# Tuning an antibody against a bacterial DUF7660 domain

A glutamate on a loop of the target reached into the seam between the antibody's heavy and light chains. Around it lay a site built from loops, helices and the target's acidic C-terminal end. The target was a bacterial DUF7660 domain-containing protein, and the binder was an antibody Fv.

Target sequence: MDLHEQLAEVMDATTFLAFVHALAADKRANNAWENTNVEAFLDAAIAWAEVSEFGIRQGLSPSNPWAQFATFLYCGKIYE

Starting antibody: VH: EVQLVESGGGLVQPGGSLRLSCAASGFTQGIKKMHWVRQAPGKGLEWVARINPQDGNRRYADSVKGRFTISADTSKNTAYLQMNSLRAEDTAVYYCSRKIHSGGKIQEVWGQGTLVTVSS VL: DIQMTQSPSSLSASVGDRVTITCRASQDVYFFLAWYQQKPGKAPKLLIYSASNLESGVPSRFSGSRSGTDFTLTISSLQPEDFATYYCQQSDNYPYTFGQGTKVEIK

Predicted starting complex, target first:
């Protein structure tokens, strides 16, 4: 299960939820996360969103808010 | 205005120990995520360790795992790198660095580095 | 560990030249890739974060791009102050890893 592959497929509620299931499983499997509590997770996701115009600077489109939201959650895991 | 200053480097024999300090000043909040990065003479950069005081999470490069311990004292705005069982390949300039997210911008601050030499 | 392979290891160029440096990740790192500039005796300086975003105060002649696991730093018109060593770094997975560096020298 590759989080990047699942993230790249996000385009609607169904694919978004599939990604979030994979992200939750990634945490349960004790894979290394940059941010390991809720406060750190949220702070990281917020920081990414603020500096990237919610991913537009990385090529995400406002026409696919599901990808923006999924990337927000992924950044909660790994963004510093 | 914001500044990081490393200290504690020096000459040490193999198997010895040193503690490096990274003092932060000019930051409006206390110490946040801090990294140590090293560079052997004439070589490239190697990430060494990272601490997040917010959640206590610490990460290490495999080359130093079990020998080095990163820590922080938030009351002193200082991060530390305790280096035990030093080896010749640990010889390097050690930098500390920190990212700042503010006003939708990123700023990354680095110290000047402190030299650690491990030699007989 | 994710290996970051830079090309070339060194290059010679003249002021005004367009310079391209590449960095390949051994596995997907999404956009979690930074570019640093380092001059002799100095700490590294962040140029590009998140693959393509310029750090504040970095000249617009610098740009970054991503295609899958391939990342590119471009200097559109090389200036005298750009002669330095450049490193990429991934921060998608621990341990964070740097490329081996690319030295840009005057021709």
């Amino acid at each position: 299960m590759d989080l990047h592959e699942q993230l790249a497929e996000v385009m609607d509620a169904t694919t978004f939820l599939a990604f979030v299931h994979a992200l939750a499983a990634d945490k349960r499997a004790n894979n290394a996360w940059e941010n390991t509590n809720v406060e750190a997770f949220l702070d990281a996701a917020i920081a990414w969103a603020e500096v990237s115009e919610f991913g537009i600077r990385q090529g995400l489109s406002p026409s696919n808010p599901w990808a923006q939201f999924a990337t927000f959650l992924y950044c909660g895991k790994i963004y510093e | 205005e914001v500044q990081l200053v490393e200290s504690g480097g020096g000459l040490v024999q193999p198997g010895g120990s040193l503690r490096l300090s990274c003092a932060a000043s000019g930051f409006t909040q206390g110490i946040k995520k801090m990294h140590w990065v090293r560079q052997a003479p004439g070589k490239g950069l190697e990430w060494v360790a990272r601490i997040n005081p917010q959640d206590g999470n610490r990460r290490y490069a495999d080359s130093v795992k079990g020998r080095f311990t990163i820590s922080a004292d938030t009351s002193k705005n200082t991060a530390y790198l305790q280096m035990n069982s030093l080896r010749a390949e640990d010889t390097a300039v050690y930098y500390c660095s920190r990212k700042i997210h503010s006003g939708g911008k990123i700023q990354e601050v680095w110290g000047q580095g402190t030299l650690v030499t491990v030699s007989s | 560990d994710i290996q970051m392979t830079q090309s070339p290891s060194s290059l010679s160029a003249s002021v005004g030249d367009r310079v391209t440096i590449t960095c390949r990740a051994s596995q997907d790192v999404y956009f979690f890739l930074a570019w640093y500039q380092q001059k002799p005796g100095k700490a590294p300086k962040l140029l590009i974060y998140s693959a393509s975003n310029l750090e504040s105060g970095v000249p617009s002649r610098f740009s970054g791009s991503r295609s899958g696991t391939d990342f590119t730093l471009t200097i559109s018109s090389l200036q005298p102050e750009d002669f330095a060593t450049y490193y990429c770094q991934q921060s998608d997975n621990y341990p964070y890893t740097f490329g081996q560096g690319t030295k840009v020298e005057i021709k």

All structures were computed, and every effect on binding was a judgment drawn from the modelled interface, with nothing measured.

Antibody residues carry H: for the heavy chain or L: for the light, numbered sequentially along each chain, while target residues have no prefix. Each variant was made from, and compared with, the best design up to that point, called the working design.

## 1. Light position 32

The mutation was L:phenylalanine 32 to glutamine, in CDR-L1. The ring had rested against Tyr74, Cys75, Ile78 and Tyr79. The variant was a poorer predicted binder and was dropped. Glutamine kept only Ile78, which suggested that a flexible polar side chain could not cover this hydrophobic patch as the ring had.

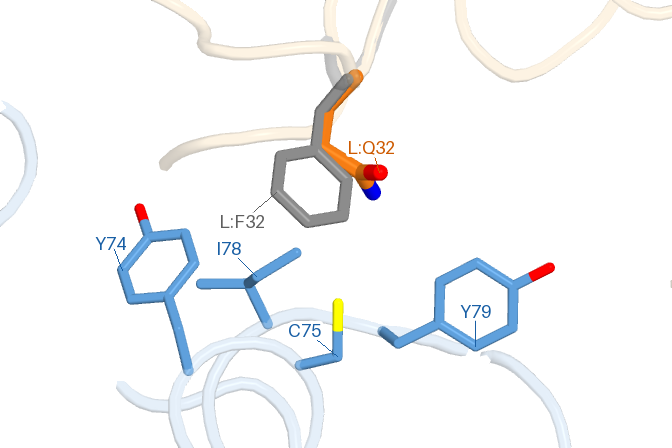
L:phenylalanine 32 to glutamine beside Tyr74, Cys75, Ile78 and Tyr79, with the old side chain gray, the new one orange and target residues blue. Dashes in these pictures mark polar contacts in a single prediction; the text follows the consensus of the predictions, so the two can differ.

## 2. Heavy 55 and 59, light 92

This variant combined H:aspartate 55 to glycine, H:arginine 59 to serine and L:aspartate 92 to leucine. In CDR-H2, H:Asp55 had hydrogen-bonded to Thr36, while H:Arg59 touched Ala32 and bonded to the Trp33 backbone. In CDR-L3, L:Asp92 had bonded to His4 and Tyr74.

The result was a far poorer predicted binder. Glycine and serine made no lasting contact, and leucine lay against His4 and Tyr74 without bonding. The lost hydrogen bonds probably mattered, though no single mutation could be blamed.

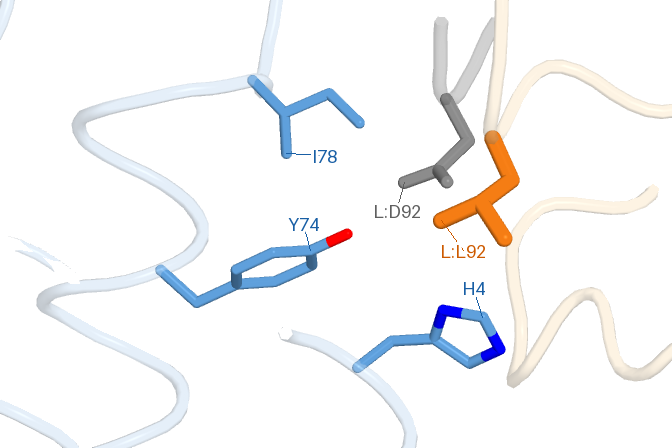
L:aspartate 92 to leucine, with His4, Tyr74 and Ile78.

## 3. Heavy position 104

In CDR-H3, H:glycine 104 to methionine changed a residue that only grazed Glu50 and Val51. Predicted binding was essentially unchanged, and glycine stayed. Methionine merely brushed the same residues and Arg57, apparently finding no pocket to fill.

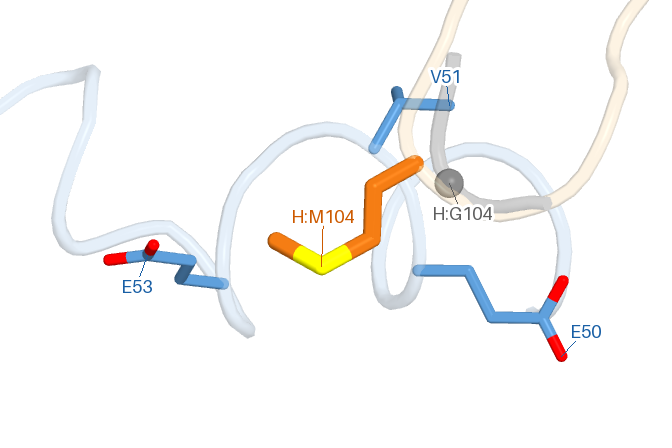
H:glycine 104 to methionine, near Glu50, Val51 and Glu53.

## 4. Heavy 54, light 31 and 53

The mutations were H:glutamine 54 to tyrosine, L:phenylalanine 31 to tyrosine and L:asparagine 53 to serine. H:Gln54 had touched Ala40 and bonded to Asp43. L:Phe31 had nestled among Trp48, Gln58, Thr71 and Cys75, and L:Asn53 lay against Arg57.

Together they gave a much poorer predicted binder. H:Tyr54 and L:Ser53 hardly reached the target. L:Tyr31 bonded to the Gln58 backbone but left Trp48, Thr71 and Cys75. Its hydroxyl may have suited that largely nonpolar pocket badly, although its effect was not isolated.

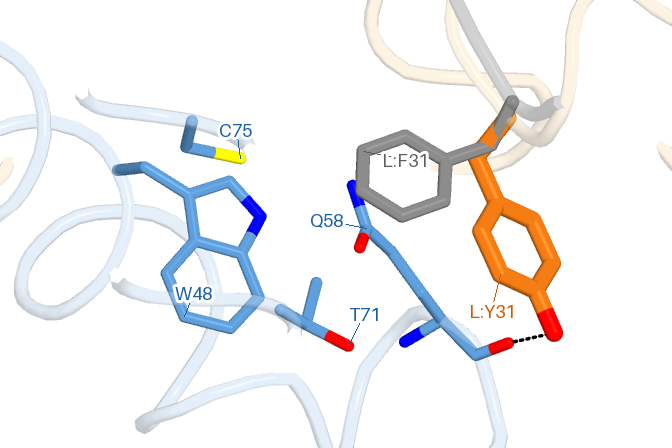
L:phenylalanine 31 to tyrosine, with Trp48, Gln58, Thr71 and Cys75.

## 5. Heavy 52, light 32 and 96

Here H:asparagine 52 to lysine came with L:phenylalanine 32 to aspartate and L:tyrosine 96 to arginine. H:Asn52 had skimmed Asn35 and Ala40, L:Phe32 covered the Tyr74 patch, and L:Tyr96 bonded to Glu34.

This was a far poorer predicted binder, with no reliable placement on the target from which to read contacts. A charge against the hydrophobic patch was one plausible cause, in keeping with variant 1.

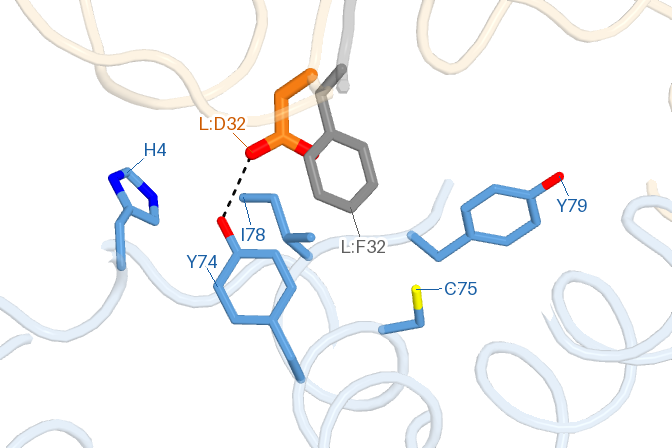
L:phenylalanine 32 to aspartate, with His4, Tyr74, Cys75, Ile78 and Tyr79.

## 6. Light position 53

L:asparagine 53 to isoleucine altered the CDR-L2 residue that leaned on Arg57. The variant was a better predicted binder and became the working design. Isoleucine settled against Val51, Ser52 and Gln58. Its branched hydrocarbon probably covered this surface better than the short polar side chains of asparagine or serine.

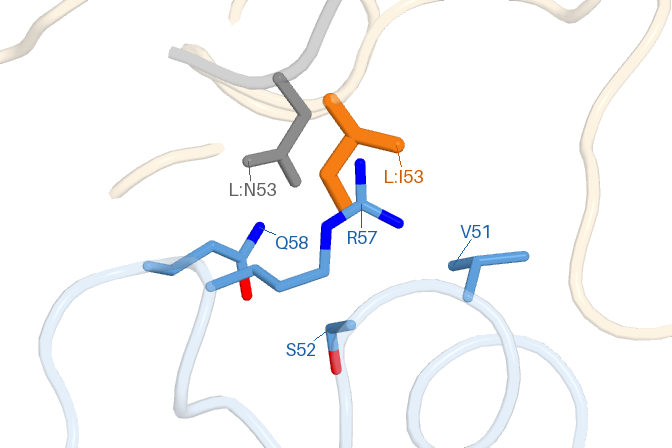
L:asparagine 53 to isoleucine, among Val51, Ser52, Arg57 and Gln58.

## 7. Heavy 50, light 30 and 96

This variant joined H:arginine 50 to tyrosine, L:tyrosine 30 to leucine and L:tyrosine 96 to arginine. H:Arg50 had formed a salt bridge with Glu34 and bonded to its backbone. L:Tyr30 had touched His4, Leu7 and Tyr74 and bonded to Thr71, while L:Tyr96 bonded to Glu34.

A better predicted binder emerged, and all three mutations joined L:Ile53 in the working design. H:Tyr50 kept the backbone bond and lay against Glu34, and L:Leu30 retained His4 and Tyr74. L:Arg96 formed salt bridges with both Glu34 and Glu80. In effect, a positive charge had moved to where it could reach both glutamates. That may explain the gain, but the credit belonged to the set. It also showed that L:Arg96, present in variant 5, was acceptable in other company.

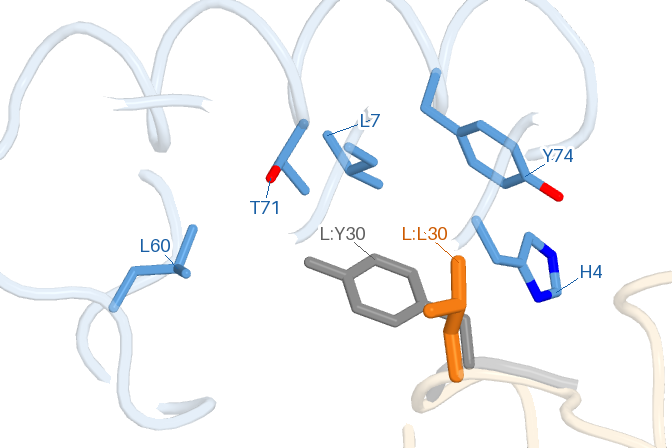
L:tyrosine 30 to leucine, with His4, Leu7, Leu60, Thr71 and Tyr74.

## 8. Light position 96

L:arginine 96 to lysine swapped the residue bridging Glu34 and Glu80. The two designs were comparable predicted binders, so arginine remained. Lysine kept both salt bridges, suggesting that charge mattered more here than the shape of the group carrying it.

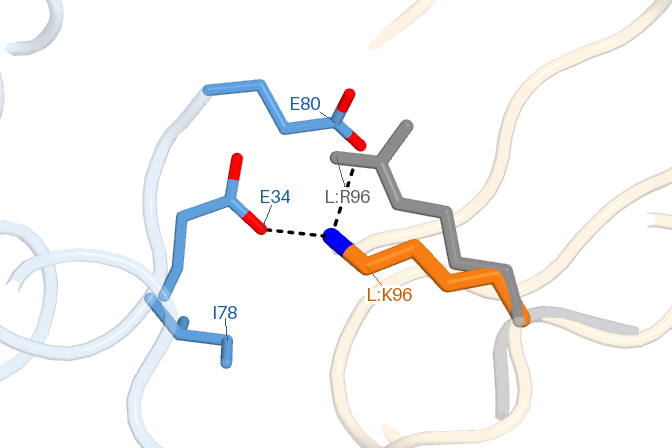
L:arginine 96 to lysine, with Glu34, Ile78 and Glu80.

## 9. Light position 92

L:aspartate 92 to arginine reversed the charge of the residue bonded to His4 and Tyr74. It made a poorer predicted binder and was set aside. Arginine still bonded to His4 but lost Tyr74, as leucine had lost that bond earlier. A short carboxylate seemed better placed to hold both partners.

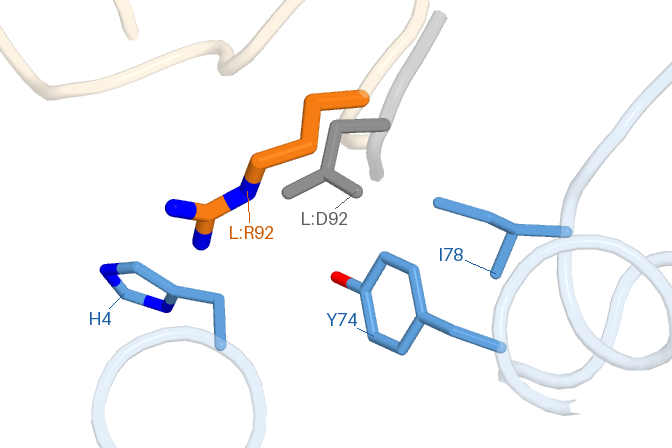
L:aspartate 92 to arginine, with His4, Tyr74 and Ile78.

## 10. Heavy position 54

The mutation was H:glutamine 54 to leucine. Glutamine had touched Glu39 and Ala40 and bonded to Asp43. The variant was neither a better nor a poorer predicted binder, and glutamine was kept. Leucine preserved the packing, and its backbone bonded to Asn37, so the Asp43 bond appeared replaceable.

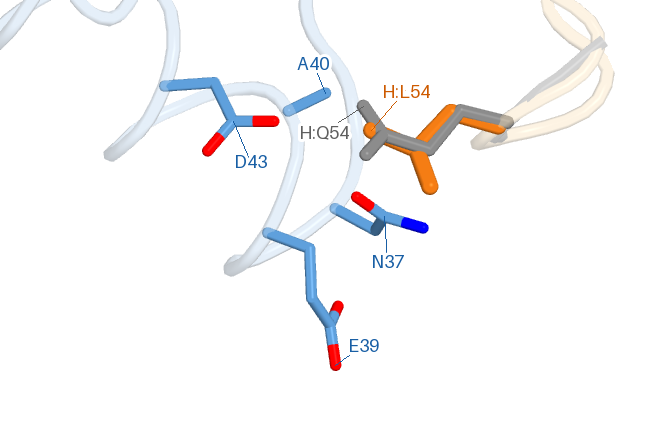
H:glutamine 54 to leucine, with Asn37, Glu39, Ala40 and Asp43.

## 11. Heavy 52 and 54, light 94

The mutations were H:asparagine 52 to proline, H:glutamine 54 to arginine and L:tyrosine 94 to tryptophan. H:Asn52 had been marginal, and H:Gln54 had met Glu39, Ala40 and Asp43. L:Tyr94 had touched Ala32 and Ile78 and bonded to Glu34.

The combination was a poorer predicted binder. Proline made no steady contact, H:Arg54 formed a salt bridge with Glu39, and tryptophan engaged only Ala32. H:Lys33 also lost its salt bridge with Glu34. The weakened hold on Glu34 may have outweighed the new charge pair.

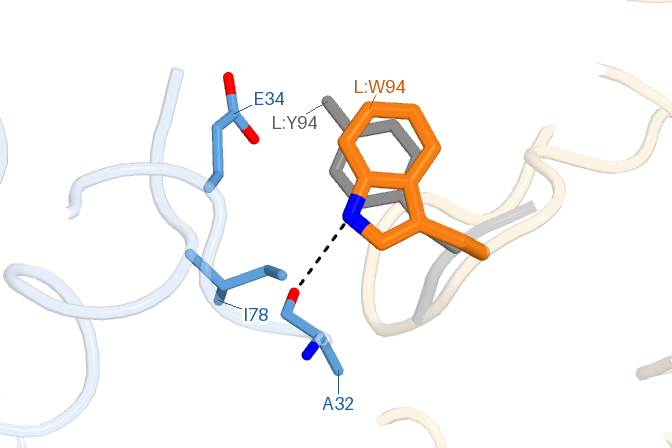
L:tyrosine 94 to tryptophan, with Ala32, Glu34 and Ile78.

## 12. Heavy 52, light 91 and 96

H:asparagine 52 to lysine was paired with L:serine 91 to asparagine and L:arginine 96 to lysine. H:Asn52 had grazed Asn35 and Ala40, L:Ser91 had grazed Ile78 and Glu80, and L:Arg96 bridged the glutamates.

The variant proved a far poorer predicted binder. H:Lys52 bonded to Asn35 and the Glu34 backbone, while H:Lys33 lost its hold on those residues. L:Asn91 only brushed Ile78, and L:Lys96 lost steady contact. Since L:Lys96 alone had been tolerated, its companions were the likelier cause, perhaps by crowding the charged cluster.

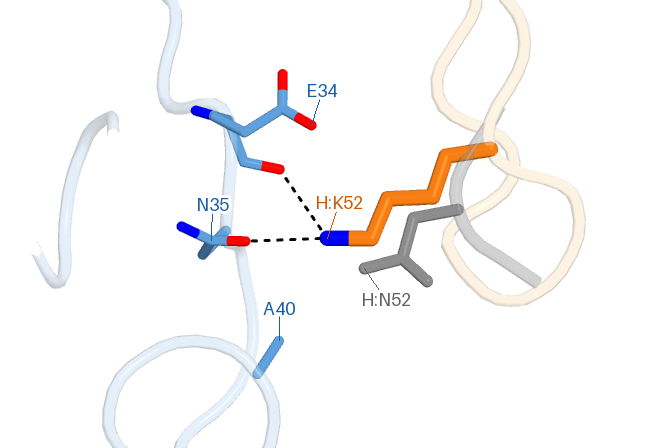
H:asparagine 52 to lysine, with Glu34, Asn35 and Ala40.

## 13. Heavy position 59

H:arginine 59 to valine shortened the residue that touched Ala32 and bonded to the Trp33 backbone. Predicted binding held about level, and arginine stayed. Valine scarcely reached either residue, so these contacts seemed dispensable, pointing toward the other mutations as the trouble in variant 2.

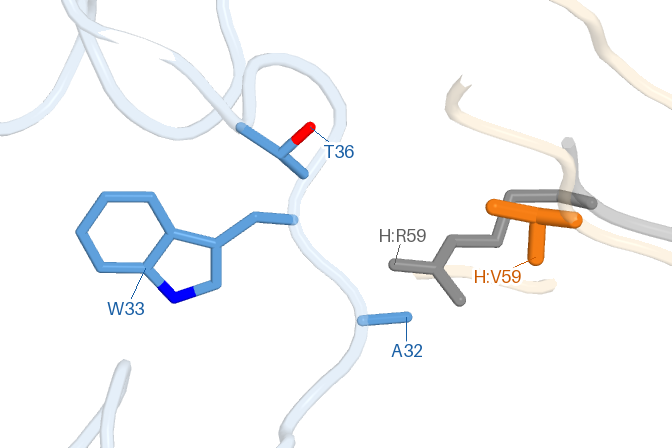
H:arginine 59 to valine, with Ala32, Trp33 and Thr36.

## 14. Heavy 55 and 104, light 30

This variant carried H:aspartate 55 to glutamate, H:glycine 104 to aspartate and L:leucine 30 to phenylalanine. H:Asp55 had bonded to Thr36 and touched Asn37 and Ala40. H:Gly104 sat at the rim, and L:Leu30 lay on His4 and Tyr74.

It was a much poorer predicted binder. Yet H:Glu55 added bonds to Asn37, L:Phe30 added Leu7 and Thr71, and H:Asp104 remained peripheral, so their own contacts did not explain the drop. Elsewhere, H:Lys33 and H:Tyr50 each lost some contact with Glu34, hinting at a shifted fit.

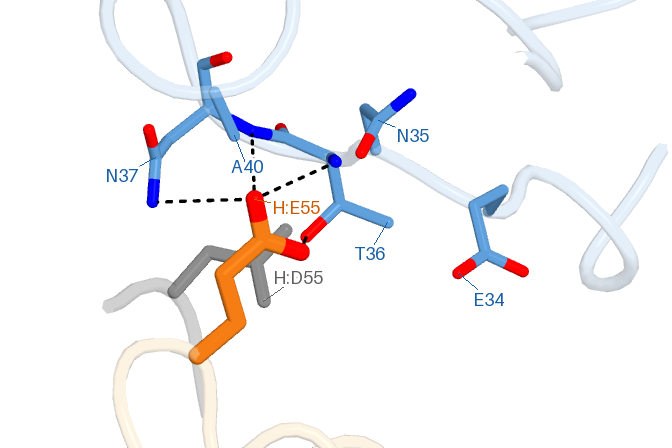
H:aspartate 55 to glutamate, with Glu34, Asn35, Thr36, Asn37 and Ala40.

## 15. Heavy 104, light 30 and 92

The mutations were H:glycine 104 to isoleucine, L:leucine 30 to valine and L:aspartate 92 to asparagine. Glycine had skimmed Glu50 and Val51, while both light-chain residues had engaged His4 and Tyr74.

A poorer predicted binder resulted. Isoleucine stayed marginal, L:Val30 and L:Asn92 each kept only Tyr74, and L:Asp28 lost its bond to His4. Releasing that histidine was the likely shared cost.

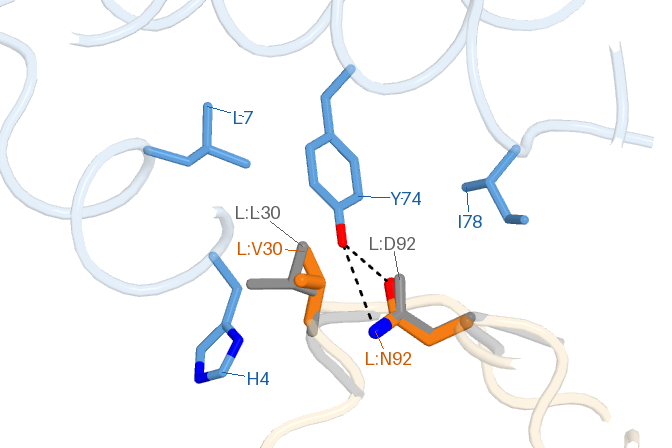
L:leucine 30 to valine and L:aspartate 92 to asparagine, with His4, Leu7, Tyr74 and Ile78.

## 16. Heavy 55, 101 and 106

H:aspartate 55 to serine accompanied H:histidine 101 to glycine and H:isoleucine 106 to alanine. H:Asp55 had gripped the Thr36 loop. In CDR-H3, H:His101 had touched Ala47, Tyr79 and Glu80, bonding to the Glu80 backbone, and H:Ile106 had rested on Val51.

The outcome was a far poorer predicted binder. Serine only brushed Thr36 and Asn37, while glycine and alanine lost steady contact. Shrinking all three probably removed too much interface, though their shares were unresolved.

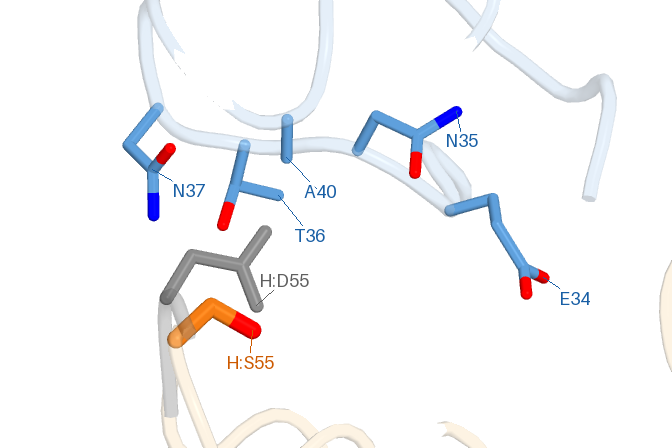
H:aspartate 55 to serine, with Glu34, Asn35, Thr36, Asn37 and Ala40.

## What the target favored

The best design was variant 7, carrying H:Tyr50, L:Leu30, L:Ile53 and L:Arg96. It was a far better predicted binder than the starting antibody, with a confidently modelled interface.

Final antibody: VH: EVQLVESGGGLVQPGGSLRLSCAASGFTQGIKKMHWVRQAPGKGLEWVAYINPQDGNRRYADSVKGRFTISADTSKNTAYLQMNSLRAEDTAVYYCSRKIHSGGKIQEVWGQGTLVTVSS VL: DIQMTQSPSSLSASVGDRVTITCRASQDVLFFLAWYQQKPGKAPKLLIYSASILESGVPSRFSGSRSGTDFTLTISSLQPEDFATYYCQQSDNYPRTFGQGTKVEIK

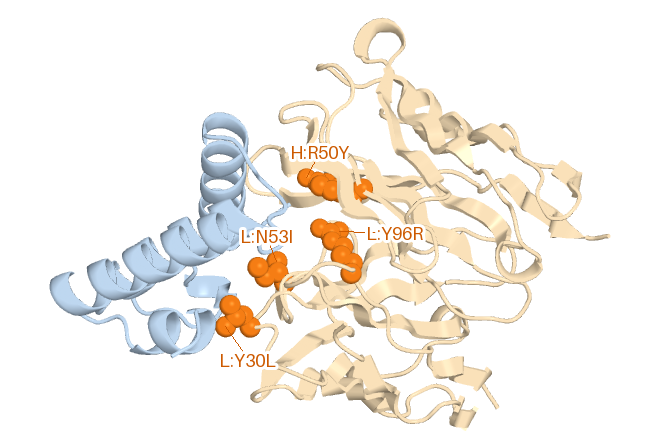
The final complex, with the target pale blue, the antibody pale orange and side chains that differ from the start as orange spheres.

The predictions favored positive charge placed precisely at Glu34 and Glu80, supplied by H:Lys33, H:Lys99 and either arginine or lysine at L:96. H:Tyr50 and L:Tyr94 added packing and hydrogen bonds at Glu34, and H:His101 covered the target's C-terminal end.

On the helices, they favored nonpolar side chains: L:Phe32 on the Tyr74 patch, L:Phe31 beside Trp48, L:Leu30 by His4, H:Ile106 on Val51 and L:Ile53 near Ser52 and Gln58. Of these, only L:32 and L:53 were tested alone. Aspartate was preferred at L:92, bonding to His4 and Tyr74, and apparently at H:55, against Thr36, though that position changed only in combinations.

Leucine at H:54, valine at H:59 and methionine at H:104 were tolerated without predicted gain. The predictions argued against a polar side chain at L:32 and arginine at L:92, and more tentatively against lysine at H:52, trimming the CDR-H3 contacts, or gaining peripheral contacts at the expense of Glu34.